Single changes to a nanobody against a Marispirochaeta aestuarii ferredoxin domain

A loop tyrosine near the C-terminus stands out on this target, a 2Fe-2S ferredoxin-type domain-containing protein from Marispirochaeta aestuarii. In the starting model, the nanobody's framework and CDR3 both close around its ring. All structures and binding effects here are computed estimates that only experiments could confirm.

Target sequence: MARLTVQPENRSYPLSATVSLLNTLLRNSHPIQHKCGGKTQCGTCRIRILEGSRFLNPVGENELNRLGQENLAAGLRLACQTFAYGDVSIEIPKD

Starting nanobody: QVQLQESGGGLVQAGGSLRLSCAASGRTSSVNDMGWFRKAPGKEREFVAAIRWRGGSIYYADSVKGRFAFSRDNAKNTVYLQMNSLKPEDTAVYYCVAIEYKYDYSDDNKAYFYWGQGTQVTVSS

Co-folded model of the target and the binder:
């Protein structure tokens, strides 16, 4: 079973490849902003990929438009738009 | 709907090679990634290799990097996995997978996995 690890807390959760990282966090009661409910309109569900980026789904058009090239290059994704079929480590930016 | 047919598995001695093939049919235009997972006895299914269909980026699990080579034939909607320097720990059922991501306005986007029936690879010492 793939796992989602959140740093710096070092908390690890089971990760299903068909469940977004946002819903994985929410199902495990891990705090994360998600003002628009995963519709990519607000961009508040930001995460930074620390490990496992190769397992992620491609960036979609809405995600690219919301985050921009610079943020994507820095490893940011929207948790509501992100799926993984292998182990992933993230942090949730405070900014 | 995507249908996948694997072939190329078999028995081989350690250090040997095998080439797996997977032909895709059906609604293949919606597929984002194609690749291979494997399931060994007593272990969970694990990622082996995949290609991001648009752009052609290829990704490998660390355990096979440098030994396995992934390729594709776009005209045949077919992917191949050349497995070299095989080790007993590579023994598993190898599954072809096609992955479709649906980016809609729901609360969570959808990921759909279409699996082949699997092909056995056995590496004897």
């Amino acid at each position: 079973m793939a796992r989602l690890t959140v740093q710096p807390e070092n908390r690890s959760y089971p990760l299903s490849a068909t469940v977004s990282l946002l819903n994985t966090l929410l199902r495990n009661s891990h705090p994360i902003q998600h003002k628009c409910g995963g519709k990519t309109q607000c961009g508040t569900c930001r995460i930074r990929i620390l490990e496992g980026s190769r397992f992620l789904n491609p960036v979609g058009e809405n995600e690219l438009n919301r985050l921009g090239q610079e943020n994507l290059a820095a490893g940011l994704r929207l948790a509501c738009q992100t799926f993984a079929y292998g182990d992933v480590s993230i942090e949730i930016p405070k900014d | 709907q995507v249908q996948l047919q694997e072939s190329g598995g078999g028995l081989v001695q350690a250090g040997g090679s095998l080439r797996l093939s997977c032909a895709a049919s059906g609604r293949t235009s919606s597929v984002n990634d194609m690749g291979w997972f494997r399931k060994a006895p007593g272990k969970e299914r694990e990622f082996v290799a995949a290609i991001r269909w648009r752009g052609g980026s290829i990704y490998y699990a660390d355990s096979v990097k440098g030994r396995f080579a992934f390729s594709r034939d776009n005209a045949k909607n077919t992917v191949y996995l050349q497995m070299n320097s095989l080790k007993p720990e590579d023994t598993a059922v190898y599954y072809c997978v096609a992955i479709e991501y649906k980016y809609d306005y729901s609360d969570d986007n959808k990921a759909y996995f279409y699996w082949g029936q699997g092909t056995q690879v056995t590496v004897s010492s």

Numbering runs sequentially along each chain and follows no antibody scheme. The tyrosine is target Y85, initially contacted by binder F37, F47, I99 and F113. Nearby, CDR2 and CDR3 meet the target's L56 to P58 loop, and CDR3 also reaches target A17, T18, Q81 and F83. Each mutant is compared with the reference, the best design so far.

R52->D appears detrimental to predicted binding. In CDR2, R52 hydrogen bonds to the backbone of target L56 and lies against P58. With aspartate, no reliable binding pose emerges. A short, acidic side chain probably lacks both the reach and the hydrogen bond donors that this backbone calls for. R52 stays.

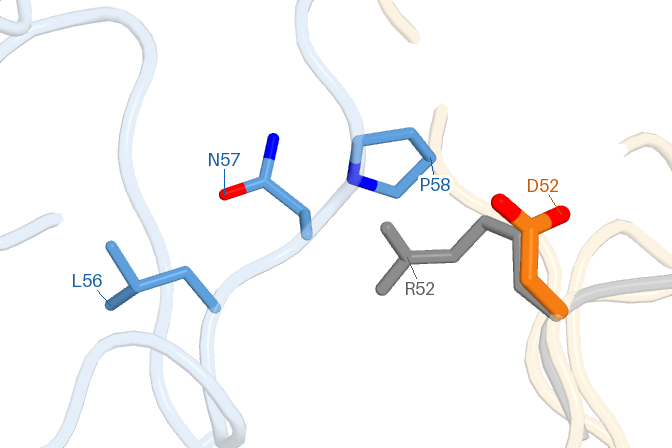
R52->D laid onto the reference pose near target L56, N57 and P58, with the old side chain gray, the new one orange and target residues blue. Here and below, any dashes link polar atoms that lie close in one sampled model; the text counts only contacts that most of the models share.

When it comes to Y105->S, modelled binding gets better. This CDR3 tyrosine only grazes target K39 and N62, and serine likewise just brushes those two along with T40 and Q41. The pose shifts: binder D33 meets target Y85, and binder F37 meets A17 and T18. Losses include the salt bridge from binder D62 to target R54 and the hydrogen bond from binder D108 to target N23. Removing a bulky, little-used ring may let the loop settle differently. This mutant becomes the reference.

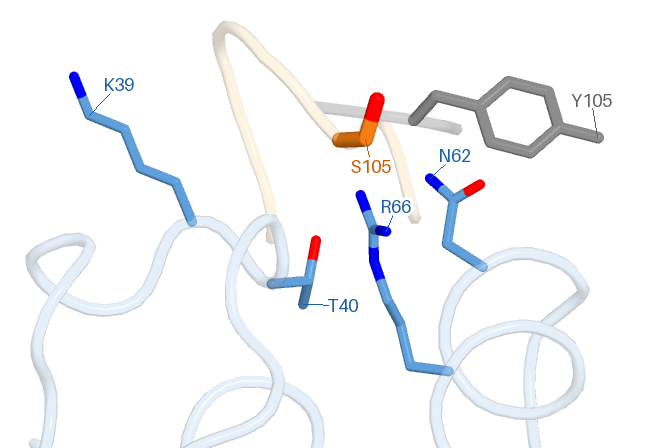
Y105->S near target K39, T40, N62 and R66, with the old binder laid onto the new pose.

A111->F is predicted to destabilize the complex. A111, in CDR3, rests on target F83. Phenylalanine keeps that contact and adds target A17, N57, A84 and Y85, but the pose moves, separating binder F37 from A17 and T18, and binder A50 from Y85. The ring may be wedging the surfaces apart even as it touches more residues itself. The reference keeps alanine.

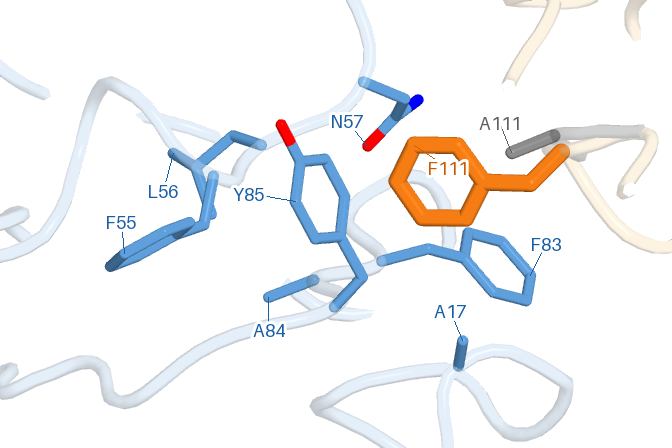
A111->F among target A17, N57, F83 and Y85, with the old binder laid onto the new pose.

Y101->S makes the nanobody bind far worse in the model. Y101, also in CDR3, lies against target N57 and F83, and the serine mutant cannot be placed on the target with confidence. Serine retains a hydroxyl but none of the broad, flat surface that likely supports these contacts. The change is dropped.

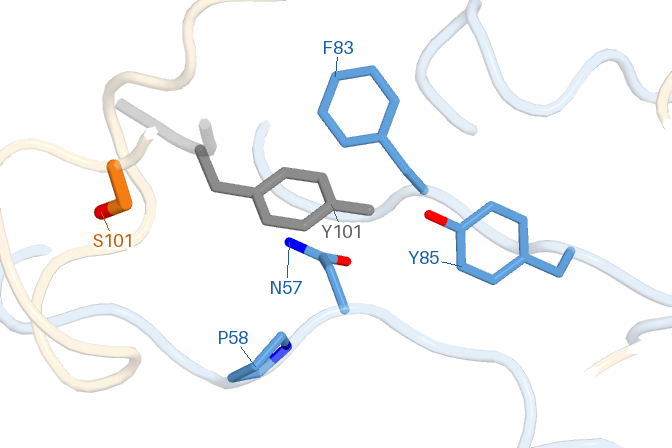
Y101->S laid onto the reference pose beside target N57, P58, F83 and Y85.

The R52->T mutant is expected to bind much less tightly than the reference. Arginine here bonds to the target L56 backbone and leans on N57 and P58, while threonine leaves the binding mode uncertain. Since a neutral residue also fares badly, aspartate's negative charge is unlikely to be the whole explanation, and lost reach may matter in both.

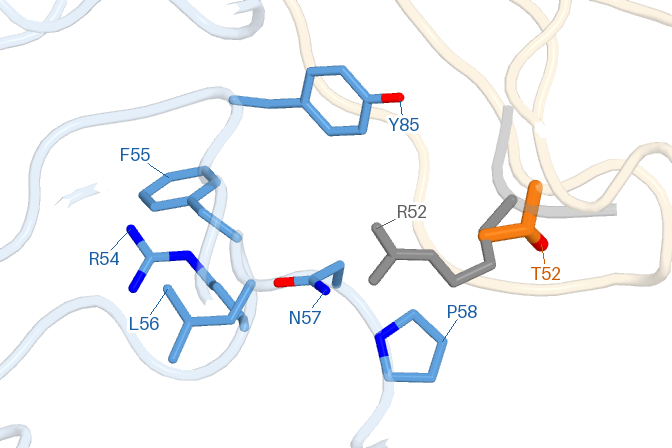
R52->T laid onto the reference pose near target L56, N57 and P58.

Computationally, the binder carrying Y103->H compares unfavorably with the reference. This CDR3 tyrosine hydrogen bonds to target N57 and the P58 backbone, lies on G60, and bonds through its own backbone to N62. The histidine mutant adopts another pose, in which the residue merely skims target K39. Histidine is aromatic and polar too, but probably too short to stand in for the tyrosine hydroxyl. Y103 is retained.

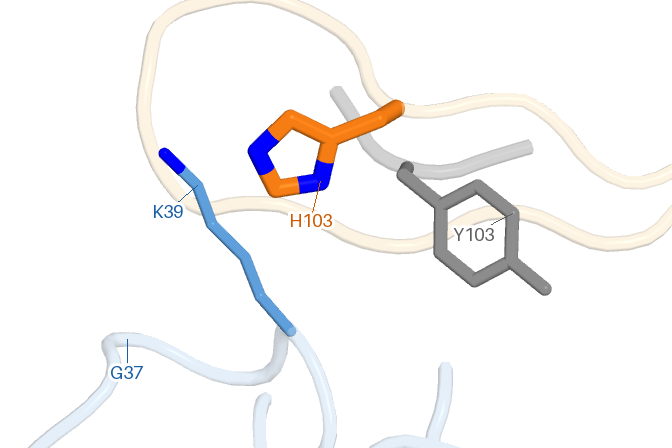
Y103->H near target G37 and K39, with the old binder laid onto the new pose.

D104->Y appears beneficial to computed binding. The CDR3 aspartate has only glancing contact with target K39 and N62, whereas tyrosine forms a backbone hydrogen bond to N62. Elsewhere, binder E44, F47 and Y59 gain contact with target M1, F55 and R54, respectively, while binder F37 leaves A17 and T18, and binder A50 leaves Y85. The contacts show no direct role for the new ring, so the benefit may come from how the loop sits. This mutant is the new reference.

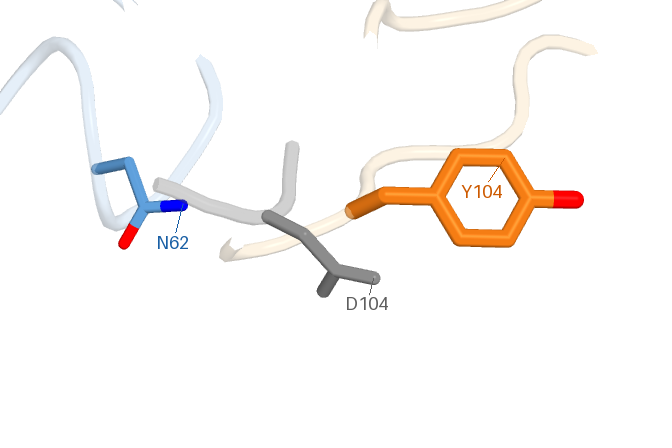
D104->Y next to target N62.

With F113->N, predicted binding gets much worse. F113, late in CDR3, covers target A17, T18 and Y85, and the asparagine mutant yields no dependable pose. A polar amide is probably a poor partner for the methyl groups and aromatic ring of this patch. The reference is unchanged.

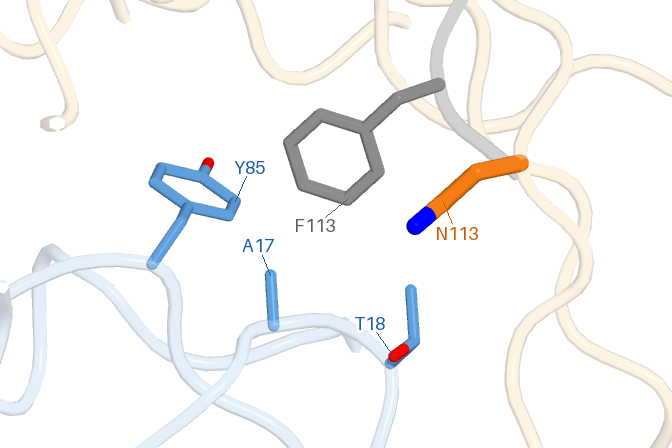
F113->N beside target A17, T18 and Y85.

R52->Y strongly destabilizes the modelled complex. Arginine's bond to the target L56 backbone and its contact with P58 give way to an unresolved binding mode. Tyrosine is large and can donate a hydrogen bond, so size alone does not seem to be enough. Taken with aspartate and threonine, it suggests a need for arginine's flexible reach and charged, hydrogen-donating tip.

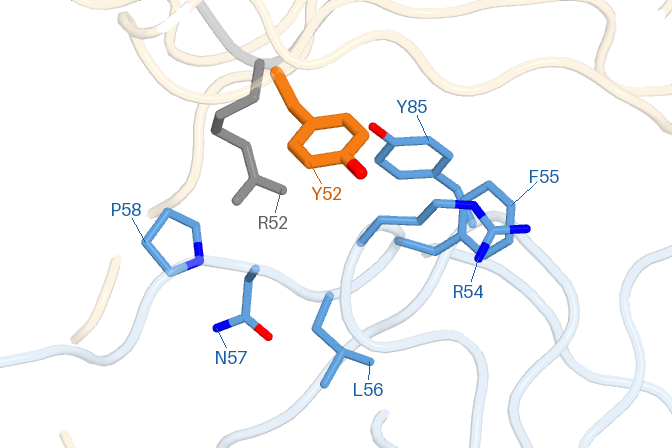
R52->Y laid onto the reference pose near target F55, L56, N57 and P58.

F113->V makes the nanobody a better binder in the prediction. Valine keeps contact with target A17 and T18 but gives up Y85, which binder A50 now touches. Binder R45 gains a backbone-to-backbone hydrogen bond with target M1, and binder D108 bonds to Q81. The hydrogen bond from binder D33 to Y85 and the contact between binder N109 and target F83 are lost. Set beside asparagine, valine suggests that this position needs nonpolar character more than a ring. The change is carried forward.

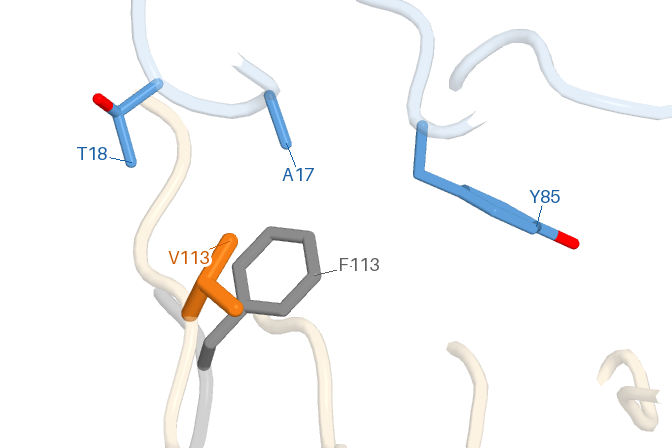
F113->V beside target A17, T18 and Y85.

The A111->Y mutant is predicted to bind far less tightly than the reference. Alanine sits against target F83, and with tyrosine the model finds no convincing arrangement. As with phenylalanine, the likely problem is too much bulk for the available space.

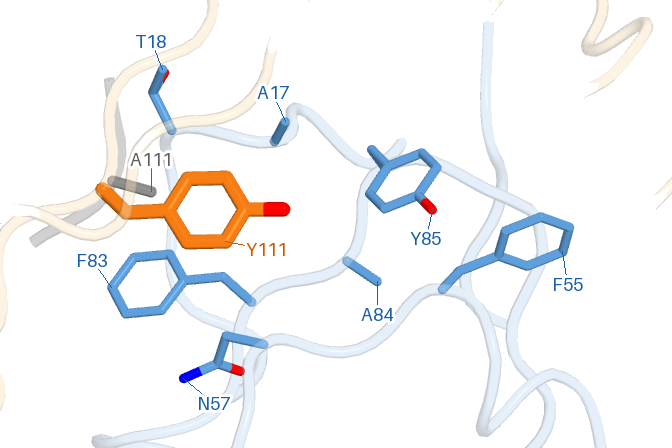
A111->Y among target A17, N57, F83 and Y85.

Computationally, the binder carrying Y101->R compares very unfavorably with the reference. Y101 now lies on target N57 and P58, and the arginine mutant has no well-defined pose. Arginine has ample length, but its flexible, charged chain presumably cannot replace a ring laid against proline. Tyrosine stays.

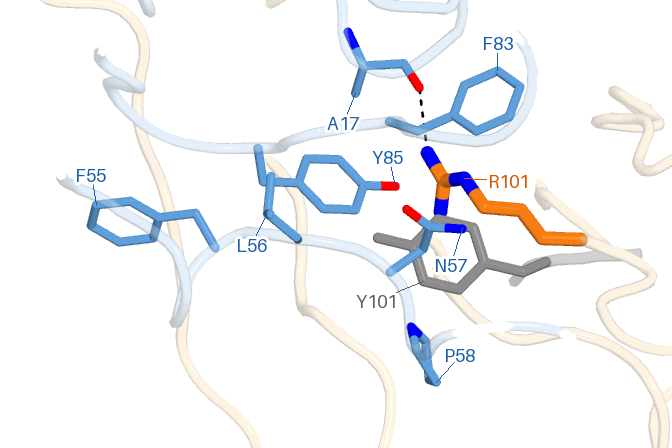
Y101->R near target N57, P58, F83 and Y85.

Y101->M appears highly detrimental to predicted binding. Methionine offers a nonpolar surface in place of the ring on target N57 and P58, yet it too leaves the complex without a trustworthy pose. Small polar, long charged and flexible nonpolar replacements all fare badly, pointing to tyrosine's flat shape, perhaps together with its hydroxyl.

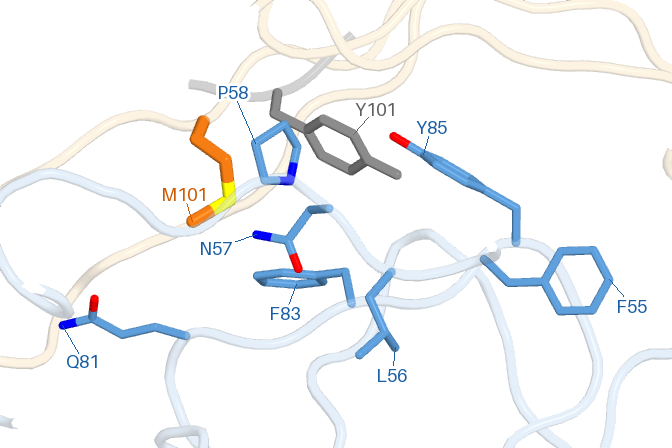
Y101->M near target N57, P58, F83 and Y85.

As for Y59->W, modelled binding gets far worse. Y59, in CDR2, lies along target R54, and the tryptophan mutant cannot be positioned reliably. Tryptophan often pairs well with arginine, so that contact does not explain the result, though the wider ring or missing hydroxyl may contribute. Y59 is kept.

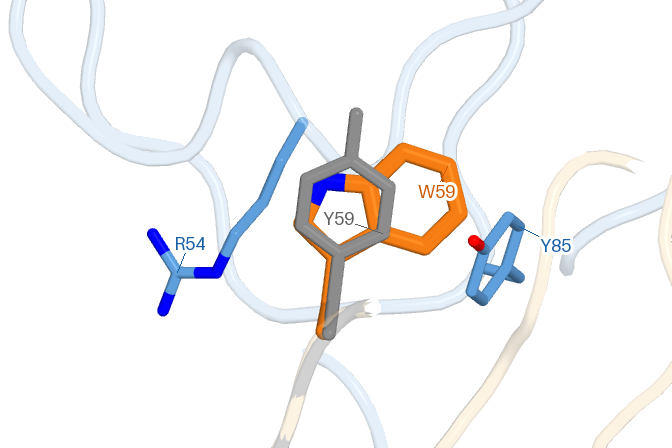
Y59->W laid onto the reference pose near target R54 and Y85.

A111->F, now in a reference that also has Y104 and V113, is predicted to destabilize the complex severely. The ring again extends beyond target F83 to A17, N57, A84 and Y85. Binder D107 gains a bond to target N62, but binder D33 and F47 lose Y85, and binder R45 loses its backbone bond to target M1. The smaller residue at 113 evidently does not make the ring acceptable, and it again seems to displace other contacts.

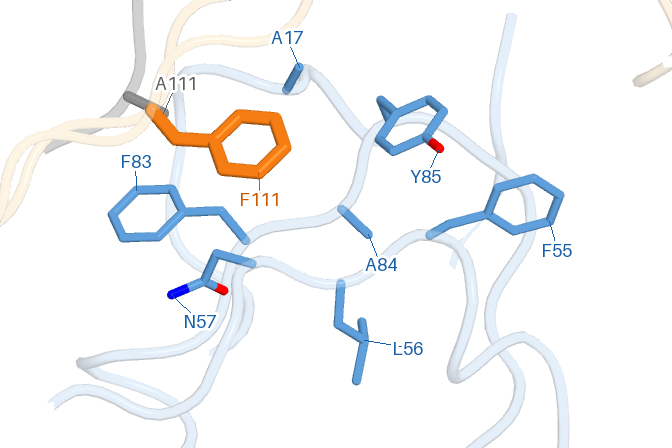
A111->F among target A17, N57, F83, A84 and Y85.

A111->Q makes the nanobody bind much worse by prediction. Alanine's compact contact with target F83 is replaced by no credible pose at all. Glutamine is flexible and polar, unlike phenylalanine, but every replacement tried here is larger than alanine, so limited space is the simplest inference.

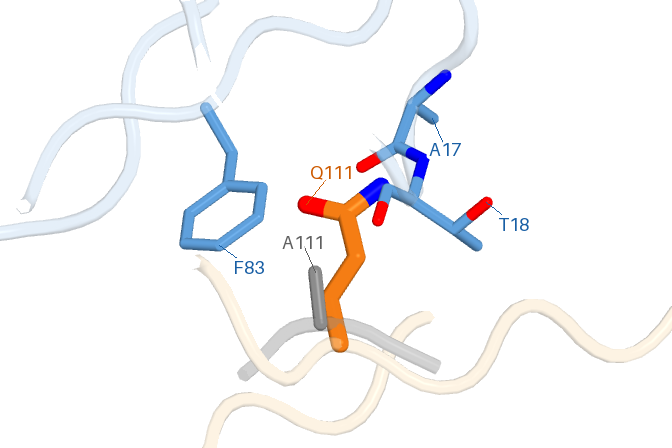
A111->Q laid onto the reference pose near target A17, T18 and F83.

The best design overall carries D104->Y + Y105->S + F113->V. It is predicted to bind far better than the starting nanobody, with moderate confidence in its interface.

Final nanobody: QVQLQESGGGLVQAGGSLRLSCAASGRTSSVNDMGWFRKAPGKEREFVAAIRWRGGSIYYADSVKGRFAFSRDNAKNTVYLQMNSLKPEDTAVYYCVAIEYKYYSSDDNKAYVYWGQGTQVTVSS

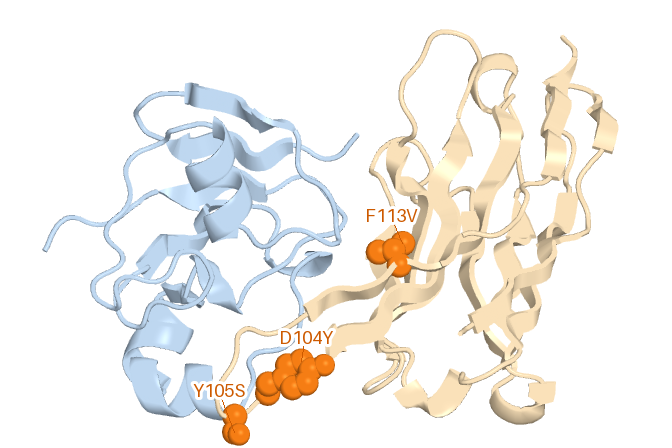
The final complex, with the target pale blue, the binder pale orange and side chains that differ from the start as orange spheres.

For this target, the predictions favor a binder that surrounds Y85 and holds the loop running from L56 to G60. Binder D33, F37, F47, A50 and I99 contact Y85, while D108 and N109 bond to target Q81, and E44 and R45 to M1, although none of these positions is varied here. The loop calls for arginine at binder 52 to reach the L56 backbone, tyrosine at 101 against N57 and P58, and tyrosine at 103 to hydrogen bond to both. Tyrosine at binder 59 suits target R54.

The models also favor alanine at binder 111 against target F83, and a compact nonpolar residue such as valine at 113 against A17 and T18. Tyrosine at binder 104 and serine at 105 are preferred at positions that initially make little contact, and both end up bonding through their backbones to target N62. The predictions advise against replacing R52, Y101 or Y103, enlarging 111, putting tryptophan at 59, or placing a polar amide at 113.